# Reading the interface between a minibinder and a DUF2730 family protein

The starting design is a minibinder of 67 residues, with two helices that lie against its target, a DUF2730 family protein from Oceanospirillaceae. All structures and binding effects here are computed predictions, not experimental observations.

Target sequence: MLEAMDYKALTFWYQVAQGLITLAMFIYVVLTNKQKANASAIETLRKEMAEELEDLGKEIEDVATRSTRIETNLEHMPGHSDMGDIHNRVNETAQRLTSVEGELKQMNNTLLLINRHLISGDKK

Starting binder: SREEIRRRIALLETIITPLEQEIRYNEEVAREGGPFAPIARRIIRIHRPMLRYTRPDLAETEAELAS

Backbone model:
Amino acid sequence: MLEAMDYKALTFWYQVAQGLITLAMFIYVVLTNKQKANASAIETLRKEMAEELEDLGKEIEDVATRSTRIETNLEHMPGHSDMGDIHNRVNETAQRLTSVEGELKQMNNTLLLINRHLISGDKK
Amino acid sequence: SREEIRRRIALLETIITPLEQEIRYNEEVAREGGPFAPIARRIIRIHRPMLRYTRPDLAETEAELAS
């Protein structure tokens, strides 16, 4: 049980890291898109991503809050020292997800800057 | 500048493959209903617009090479 949970959490975290790399490569594609400087399409993409990043941040905090509640409830039961290990793993995961959220918000700001750069060049 | 067009096609394919794989993975996480399912659904919503942007760009670039 605990080993299977650790494996699934580790796999999910790895996939989140890959998603970050993919986002960085996508920003590179937008930056180098000489054929398609459509500011309207990029602004629509930015708004959609901003909404989803905000919602993602809320979900990450909700997961962290639920994990803390579960630990508190279980601490009222004698003999739950193994639950301390689970709490530590959940807290570590929540910290990593919060860091990823911050990195994703920074990348969304980069997309805003790219869009402003494209708009500035578009009129000439 | 057919070489430039070929390079852009390769770049776009390098992005599209992991986007598709990551969407499929997160769809499975969401389907399983575990504690990461809500986060996986949000990641899908971030990745799908990226794919929606990239796929037409690839198709247009491929058409340009064929002309």
């Amino acid at each position: 049980m605990l080993e299977a949970m650790d494996y699934k959490a580790l796999t999910f975290w790895y996939q989140v890291a890959q998603g970050l790399i993919t986002l960085a490569m996508f920003i590179y594609v937008v930056l180098t898109n000489k054929q398609k400087a459509n500011a309207s399409a990029i602004e629509t993409l930015r708004k959609e991503m901003a909404e989803e990043l905000e919602d993602l941040g809320k979900e990450i905090e909700d997961v962290a809050t639920r994990s803390t509640r579960i630990e508190t409830n279980l601490e009222h039961m004698p003999g739950h020292s193994d639950m301390g290990d689970i709490h530590n793993r959940v807290n570590e995961t929540a910290q990593r997800l919060t860091s990823v959220e911050g990195e994703l918000k920074q990348m969304n700001n980069t997309l805003l800057l790219i869009n402003r750069h494209l708009i500035s060049g578009d009129k000439k | 500048s057919r070489e430039e067009i070929r390079r852009r096609i390769a770049l776009l394919e390098t992005i599209i493959t992991p986007l598709e794989q990551e969407i499929r993975y997160n769809e499975e996480v969401a389907r399983e209903g575990g504690p990461f399912a809500p986060i996986a659904r949000r990641i899908i919503r971030i990745h799908r617009p990226m794919l929606r942007y990239t796929r037409p760009d690839l198709a247009e670039t491929e058409a340009e090479l064929a002309s």

The binder's first helix follows a largely hydrophobic stretch of the target. Binder L11, L12, T14 and I15 together cover target M25, Y28 and V29, while binder E22 hydrogen-bonds to target T22. Farther along, binder Y25, V29, F36 and I39 gather around target F12.

The second helix meets two kinds of surface. Binder M50 and Y53 lie against target F26 and its neighbors, while binder R42, R45, I46 and R52 face an acidic stretch running from target E48 to E59.

Each mutant carries one substitution in the binder and is compared with the running best, which at first is the starting design.

## 1. R8->E

What happens when the charge at binder position 8 is reversed?

Prediction: The mutant is predicted to bind worse. In the first helix, R8 rests against target N33. The glutamate mutant cannot be placed reliably, so its contacts are unknown. A shorter, negative side chain may be a poor match for this region, where the target carries K34 and K36.

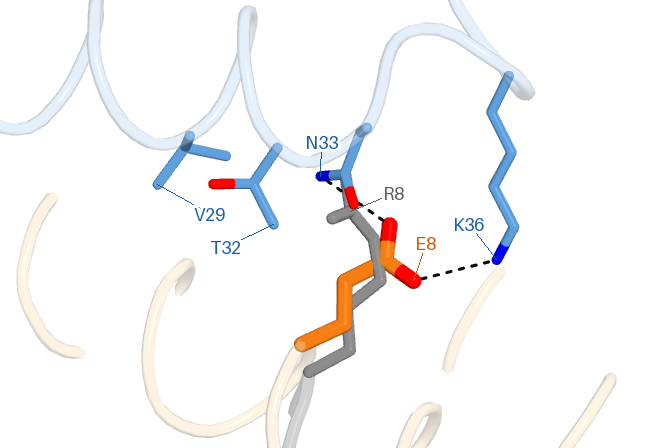
R8->E near target V29, T32, N33 and K36, with the old side chain in gray, the new one in orange and target residues in blue. These views use one predicted model apiece and draw its polar contacts as dashes; the text counts only contacts that most of the models share.

## 2. Y53->W

How does a larger aromatic ring fare at position 53 in the second helix?

Prediction: Predicted binding is about the same. Y53 touches target F26 and V30 and hydrogen-bonds to N33. Tryptophan keeps F26 and reaches A41 but gives up the other contacts, while binder I39 picks up target E59 and V63. The gains and losses may cancel, and the starting design stays.

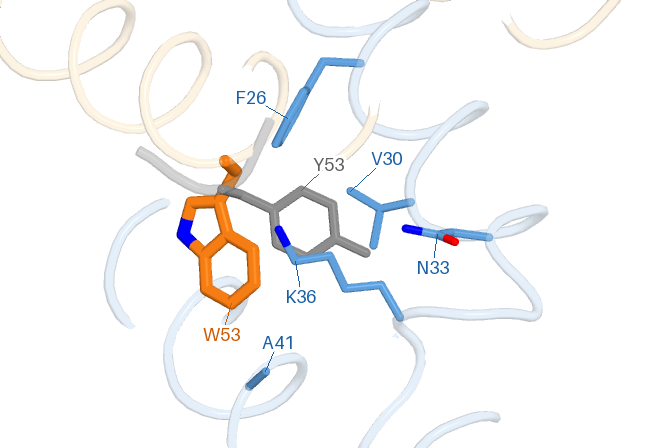
Y53->W with target F26, V30, N33 and A41.

## 3. I39->M

What does a longer, more flexible side chain do at position 39?

Prediction: The substitution is computed to be neutral. I39, in the second helix, sits against target F12 and L56. Methionine keeps both and extends to W13, E59 and I60, and binder R42 also settles against target E59. Touching more of the target brings no clear advantage, so isoleucine remains.

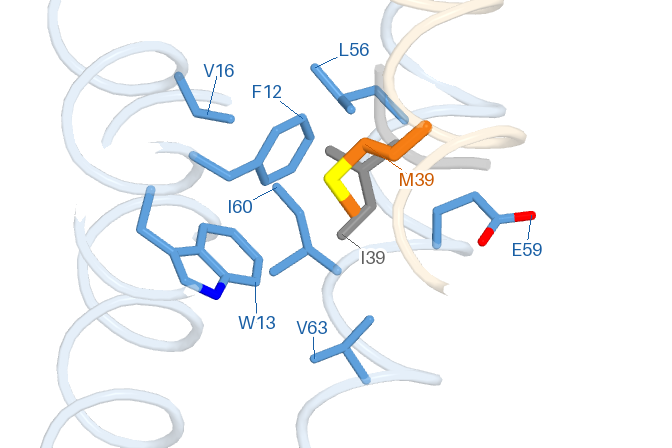
I39->M among target F12, W13, L56, E59 and I60.

## 4. F36->L

Suppose the phenylalanine at the start of the second helix becomes leucine. What follows?

Prediction: Predicted binding is weaker. F36 lies against target A9 and F12, and with leucine the model finds no dependable arrangement of the complex. Both side chains are hydrophobic, so the likely difference is the broad, flat ring, which can cover the target's aromatic F12.

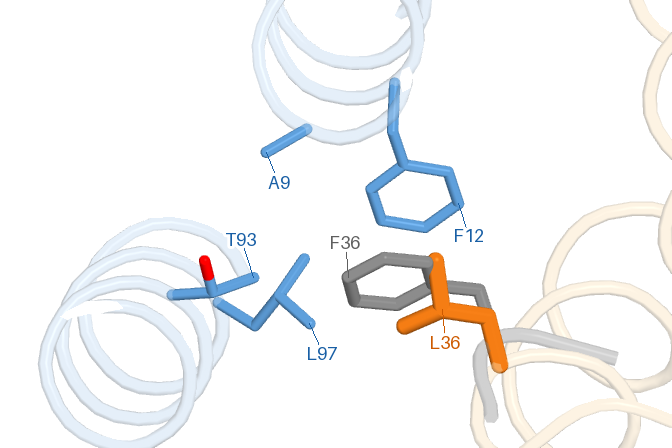
F36->L beside target A9 and F12.

## 5. M50->I

How do methionine and isoleucine compare at position 50?

Prediction: The isoleucine mutant is predicted to bind far worse. M50 reaches from the second helix to target T22, L23 and F26, whereas the mutant's placement is uncertain. Methionine is slender and can bend between neighbors. Isoleucine is shorter and branches next to the backbone, so it probably cannot fill the same space.

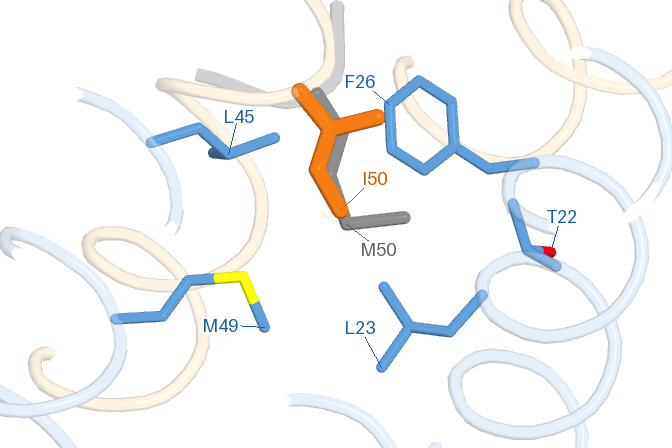
M50->I with target T22, L23 and F26.

## 6. R42->Y

What comes of placing tyrosine at position 42 in the second helix?

Prediction: This is computed to be unfavorable. R42 lies along target D55 and L56 and forms salt bridges with D55 and E59. The mutant yields no trustworthy pose. Tyrosine removes a positive charge from an acidic patch and introduces a rigid ring, and either could be responsible.

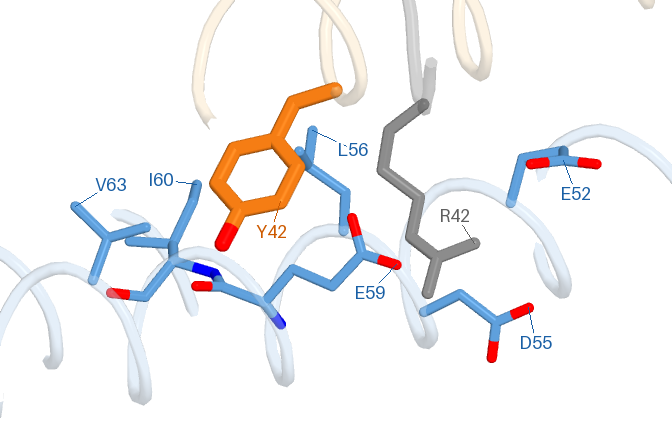
R42->Y facing target D55, L56 and E59.

## 7. E4->R

What does a charge reversal do near the beginning of the first helix?

Prediction: Predicted binding is essentially unchanged. Neither E4 nor the arginine replacing it keeps a lasting contact with the target. Charge seems to matter little here, one helical turn from binder R8, and the starting design remains the running best.

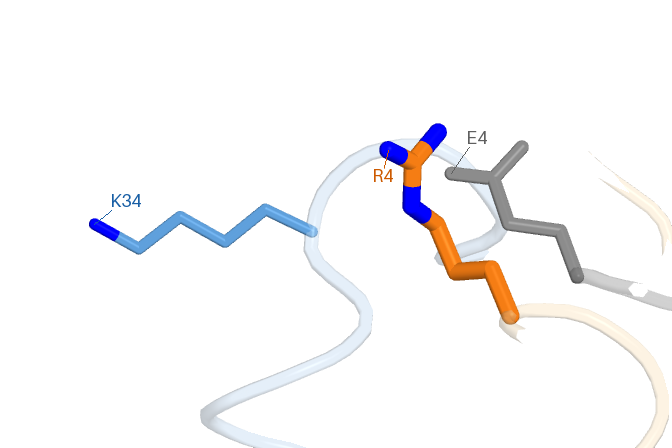
E4->R, shown with target K34.

## 8. D57->Q

What happens when a longer, neutral side chain replaces D57 in the second helix?

Prediction: The mutant is predicted to bind about as well. Aspartate only grazes target N33, while the glutamine amide hydrogen-bonds to N33 and N38. Elsewhere, binder I39 gains target L97 and binder V29 loses target F12. New hydrogen bonds may add little when their partners could otherwise bond to water. Aspartate stays.

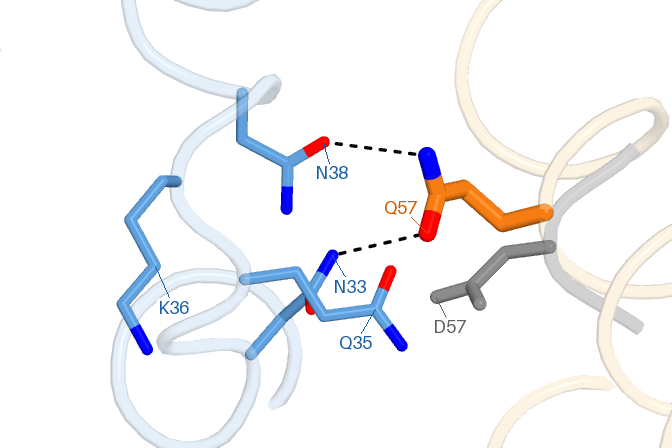
D57->Q near target N33 and N38.

## 9. E4->P

How does proline behave at position 4?

Prediction: The computed effect is negligible. Like glutamate, proline has no consistent partner on the target, although the distant salt bridge between binder R42 and target E59 drops out. Proline often disrupts helices, but a helix's first turn can usually accommodate it, which may apply here. E4 is retained.

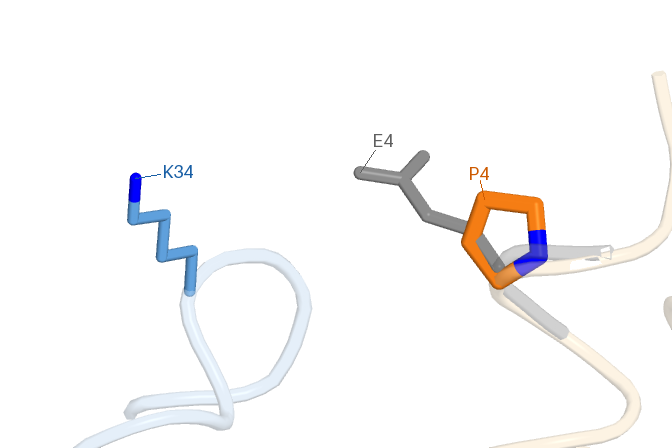
E4->P, shown with target K34.

## 10. R45->I

What follows from exchanging the arginine at position 45 for a hydrophobic residue?

Prediction: Predicted binding holds level. R45, in the second helix, leans against target E52 without a salt bridge, and isoleucine touches the same residue. The contact may depend mainly on the carbon portion of the side chain, which both supply. The running best keeps R45.

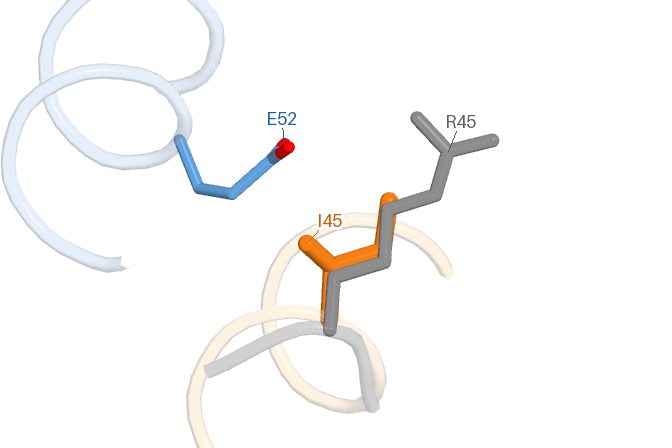
R45->I beside target E52.

## 11. E64->D

What is the effect of shortening the acidic side chain at position 64?

Prediction: The substitution is computed to make little difference. Near the end of the second helix, E64 hydrogen-bonds to Q35 in a target loop. Aspartate loses that contact, and the salt bridge from binder R42 to target E59 also disappears. Neither interaction appears essential, but nothing is gained, so E64 stays.

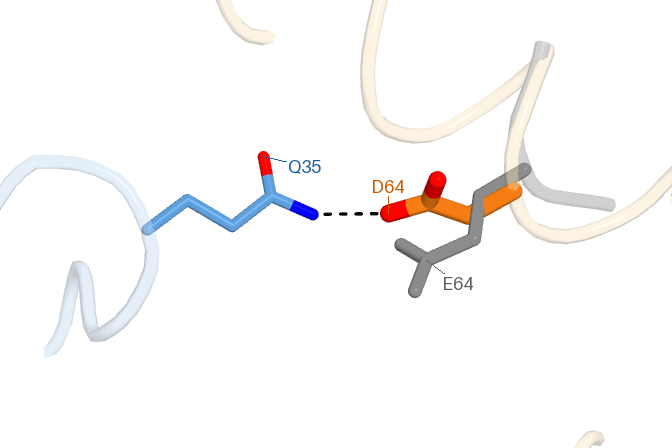
E64->D near target Q35, with the old binder laid onto the new pose.

## 12. I46->F

How does an aromatic ring fare at position 46 in the second helix?

Prediction: The mutant is predicted to bind worse. I46 rests against target E52, and the phenylalanine version cannot be positioned with confidence. One plausible reading is that the ring is too bulky for the gap between the binder and target helices.

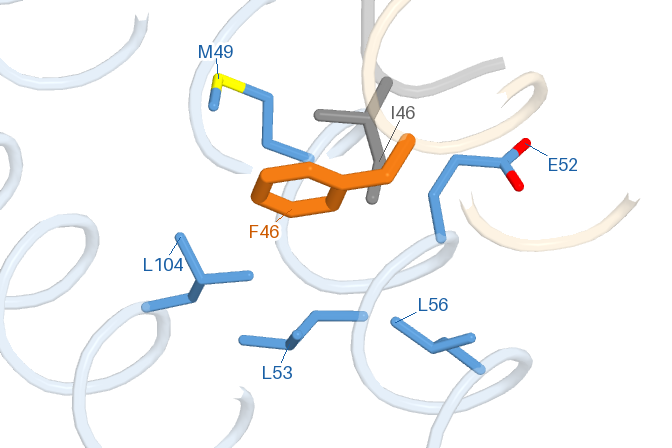
I46->F with target M49, E52, L53 and L56.

## 13. P18->R

What happens when arginine replaces the proline within the first helix?

Prediction: Predicted binding is far stronger. P18 makes only glancing contact with target T22. Arginine hydrogen-bonds to the backbone and side chain of target Q18 and to T22, and it lies along T22 and M25. Binder L11 also gains target M25.

Arginine seems well suited because its long stem can cover nonpolar surface while its tip donates hydrogen bonds. Removing a proline from inside a helix may help too, and this mutant cannot separate the two effects. It becomes the running best.

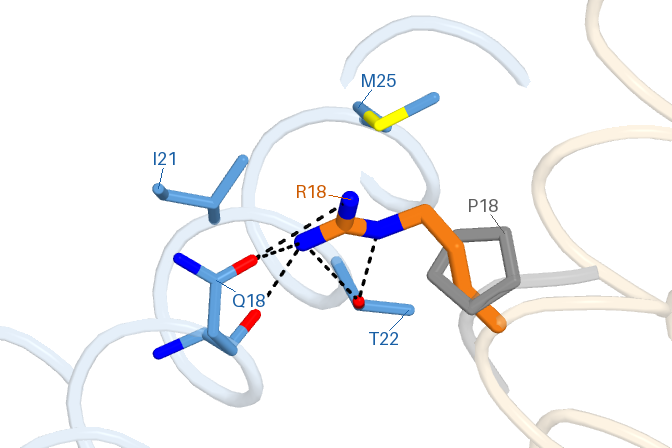
P18->R with target Q18, I21, T22 and M25.

## 14. I39->M

With R18 now in the binder, what does methionine do at position 39?

Prediction: Again the substitution is computed to be neutral. I39 touches target F12 and L56, while methionine this time touches F12 and W13. Its contacts differ from those in the earlier background, but F12 is common to both. The running best keeps isoleucine.

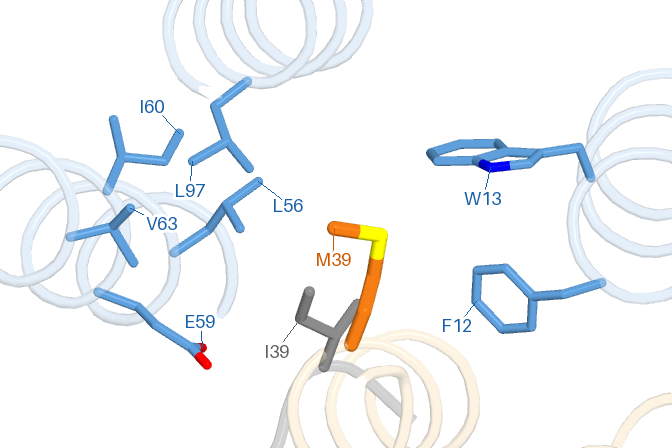
I39->M with target F12, W13 and L56.

## 15. I39->L

And what about leucine at the same position?

Prediction: This mutant is predicted to bind about equally well. Leucine keeps isoleucine's contact with target F12 and lets go of L56. Since isoleucine, methionine and leucine perform alike, the position seems to accept any medium-sized hydrophobic side chain that reaches F12. I39 stays.

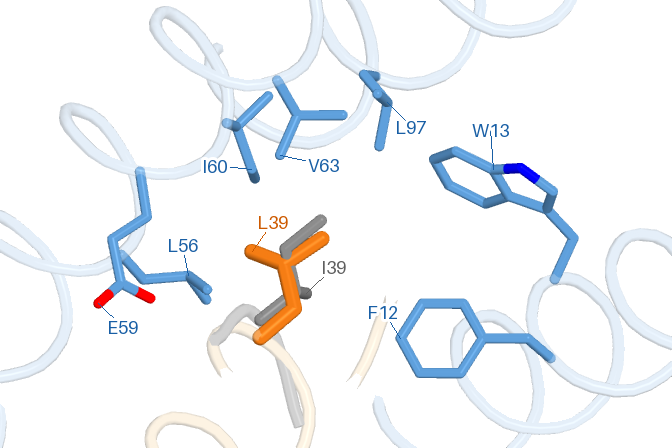
I39->L with target F12, W13 and L56.

## 16. P35->L

What does leucine do in the loop between the binder's helices?

Prediction: Predicted binding hardly moves. P35 has no persistent target contact, whereas leucine reaches target V63, and binder R42 adds a contact with target E52. A hydrophobic touch at the rim may bury too little surface to matter, so proline remains.

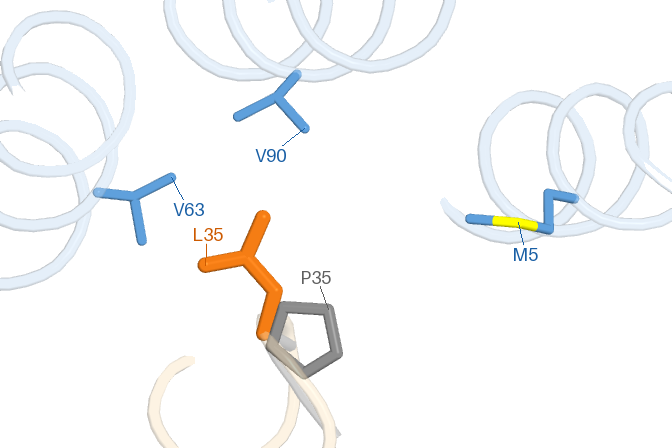
P35->L with target M5, V63 and V90.

## 17. R42->K

How does lysine compare with arginine at position 42?

Prediction: The two are predicted to bind similarly. In the running best, R42 lies against target D55 and L56 and forms a salt bridge with E59. Lysine keeps only the D55 contact. Set beside the tyrosine result, this suggests that a flexible, positive side chain near the acidic patch matters more than any particular salt bridge. R42 is retained.

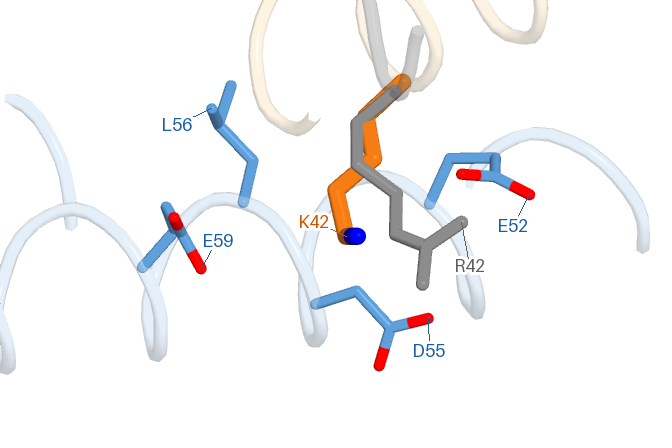
R42->K facing target E52, D55, L56 and E59.

## 18. P49->I

What happens when isoleucine replaces the proline within the second helix?

Prediction: The substitution is computed to be favorable. P49 touches target E48, and isoleucine keeps that contact while adding target M49. Other binder residues gain partners too: I39 meets target E59, I46 meets target L56, and Y53 meets target L45.

The added hydrophobic contact may help directly, and restoring a backbone hydrogen-bond donor may let the helix sit more closely. This mutant, carrying R18 and I49, becomes the running best.

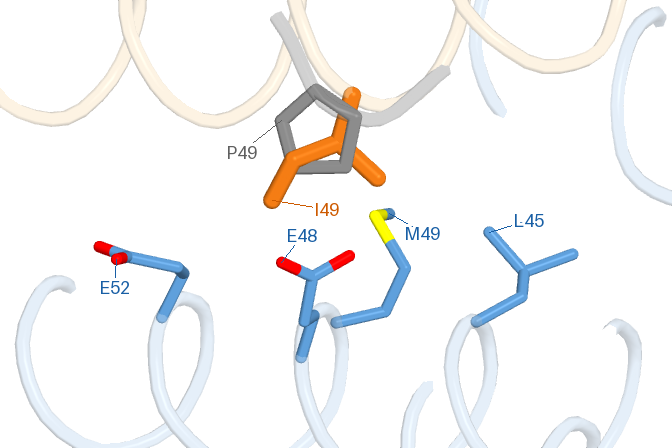
P49->I with target L45, E48, M49 and E52.

## 19. E60->D

What does shortening the acidic side chain do at position 60 in the second helix?

Prediction: Predicted binding stays about the same. Glutamate and aspartate both merely brush target Q35. With the charge preserved and little contact to lose, the side chain's length seems unimportant, and E60 stays.

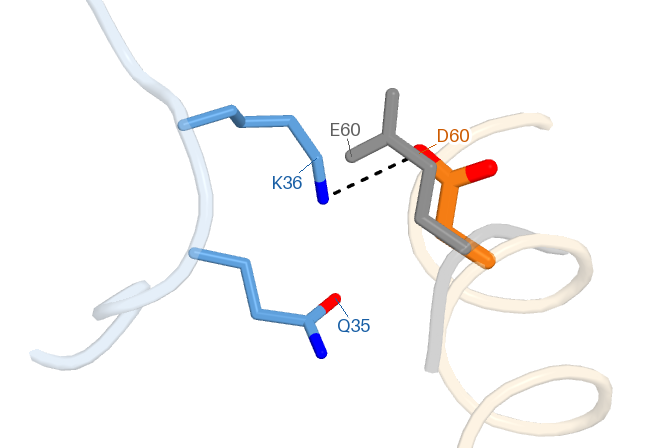
E60->D near target Q35 and K36.

## The final design

The best design overall carries P18->R and P49->I. It is predicted to bind far better than the starting design, and its interface is modelled with confidence.

Final binder: SREEIRRRIALLETIITRLEQEIRYNEEVAREGGPFAPIARRIIRIHRIMLRYTRPDLAETEAELAS

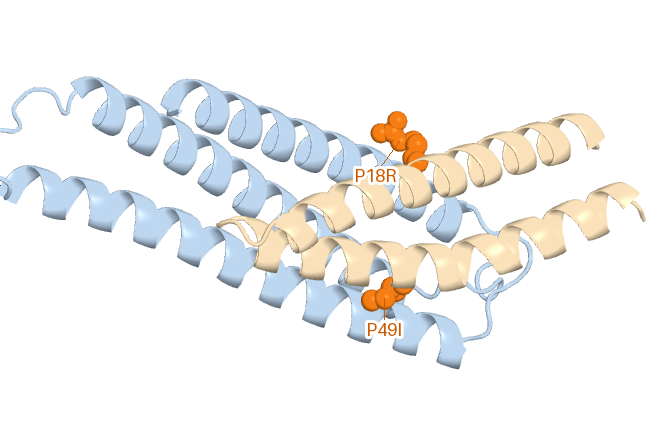
The whole final complex, with the target in pale blue, the binder in pale orange and the side chains that differ from the start as orange spheres.

## What this target wants from a binder

Along the first helix, the predictions favor arginine at binder position 18, bonding to target Q18 and T22 and covering M25. They also favor keeping R8, which in the final design hydrogen-bonds to target T32 and the backbone of target V29. Binder L11, L12, T14 and I15 supply the neighboring packing, though they were never varied.

Around target F12, the predictions favor the aromatic F36 and a medium-sized hydrophobic residue at binder position 39. Binder Y25 and V29 complete this cluster, also untested.

Along the second helix, they favor the flexible M50 against target L23, F26 and M49, with isoleucine at binder positions 46 and 49. Either tyrosine or tryptophan serves at binder position 53. Facing the target's acidic E52, D55 and E59, binder position 42 is best filled by arginine or lysine.

The choices to avoid, according to the predictions, are glutamate at binder position 8, leucine at 36, tyrosine at 42, phenylalanine at 46 and especially isoleucine at 50. The prolines at 18 and 49 are worth replacing, while the substitutions tried at 4, 35, 45, 57, 60 and 64 make little difference. Extra contacts alone do not reliably strengthen predicted binding: both gains come where a helical proline facing the target gives way to a side chain suited to the surface opposite.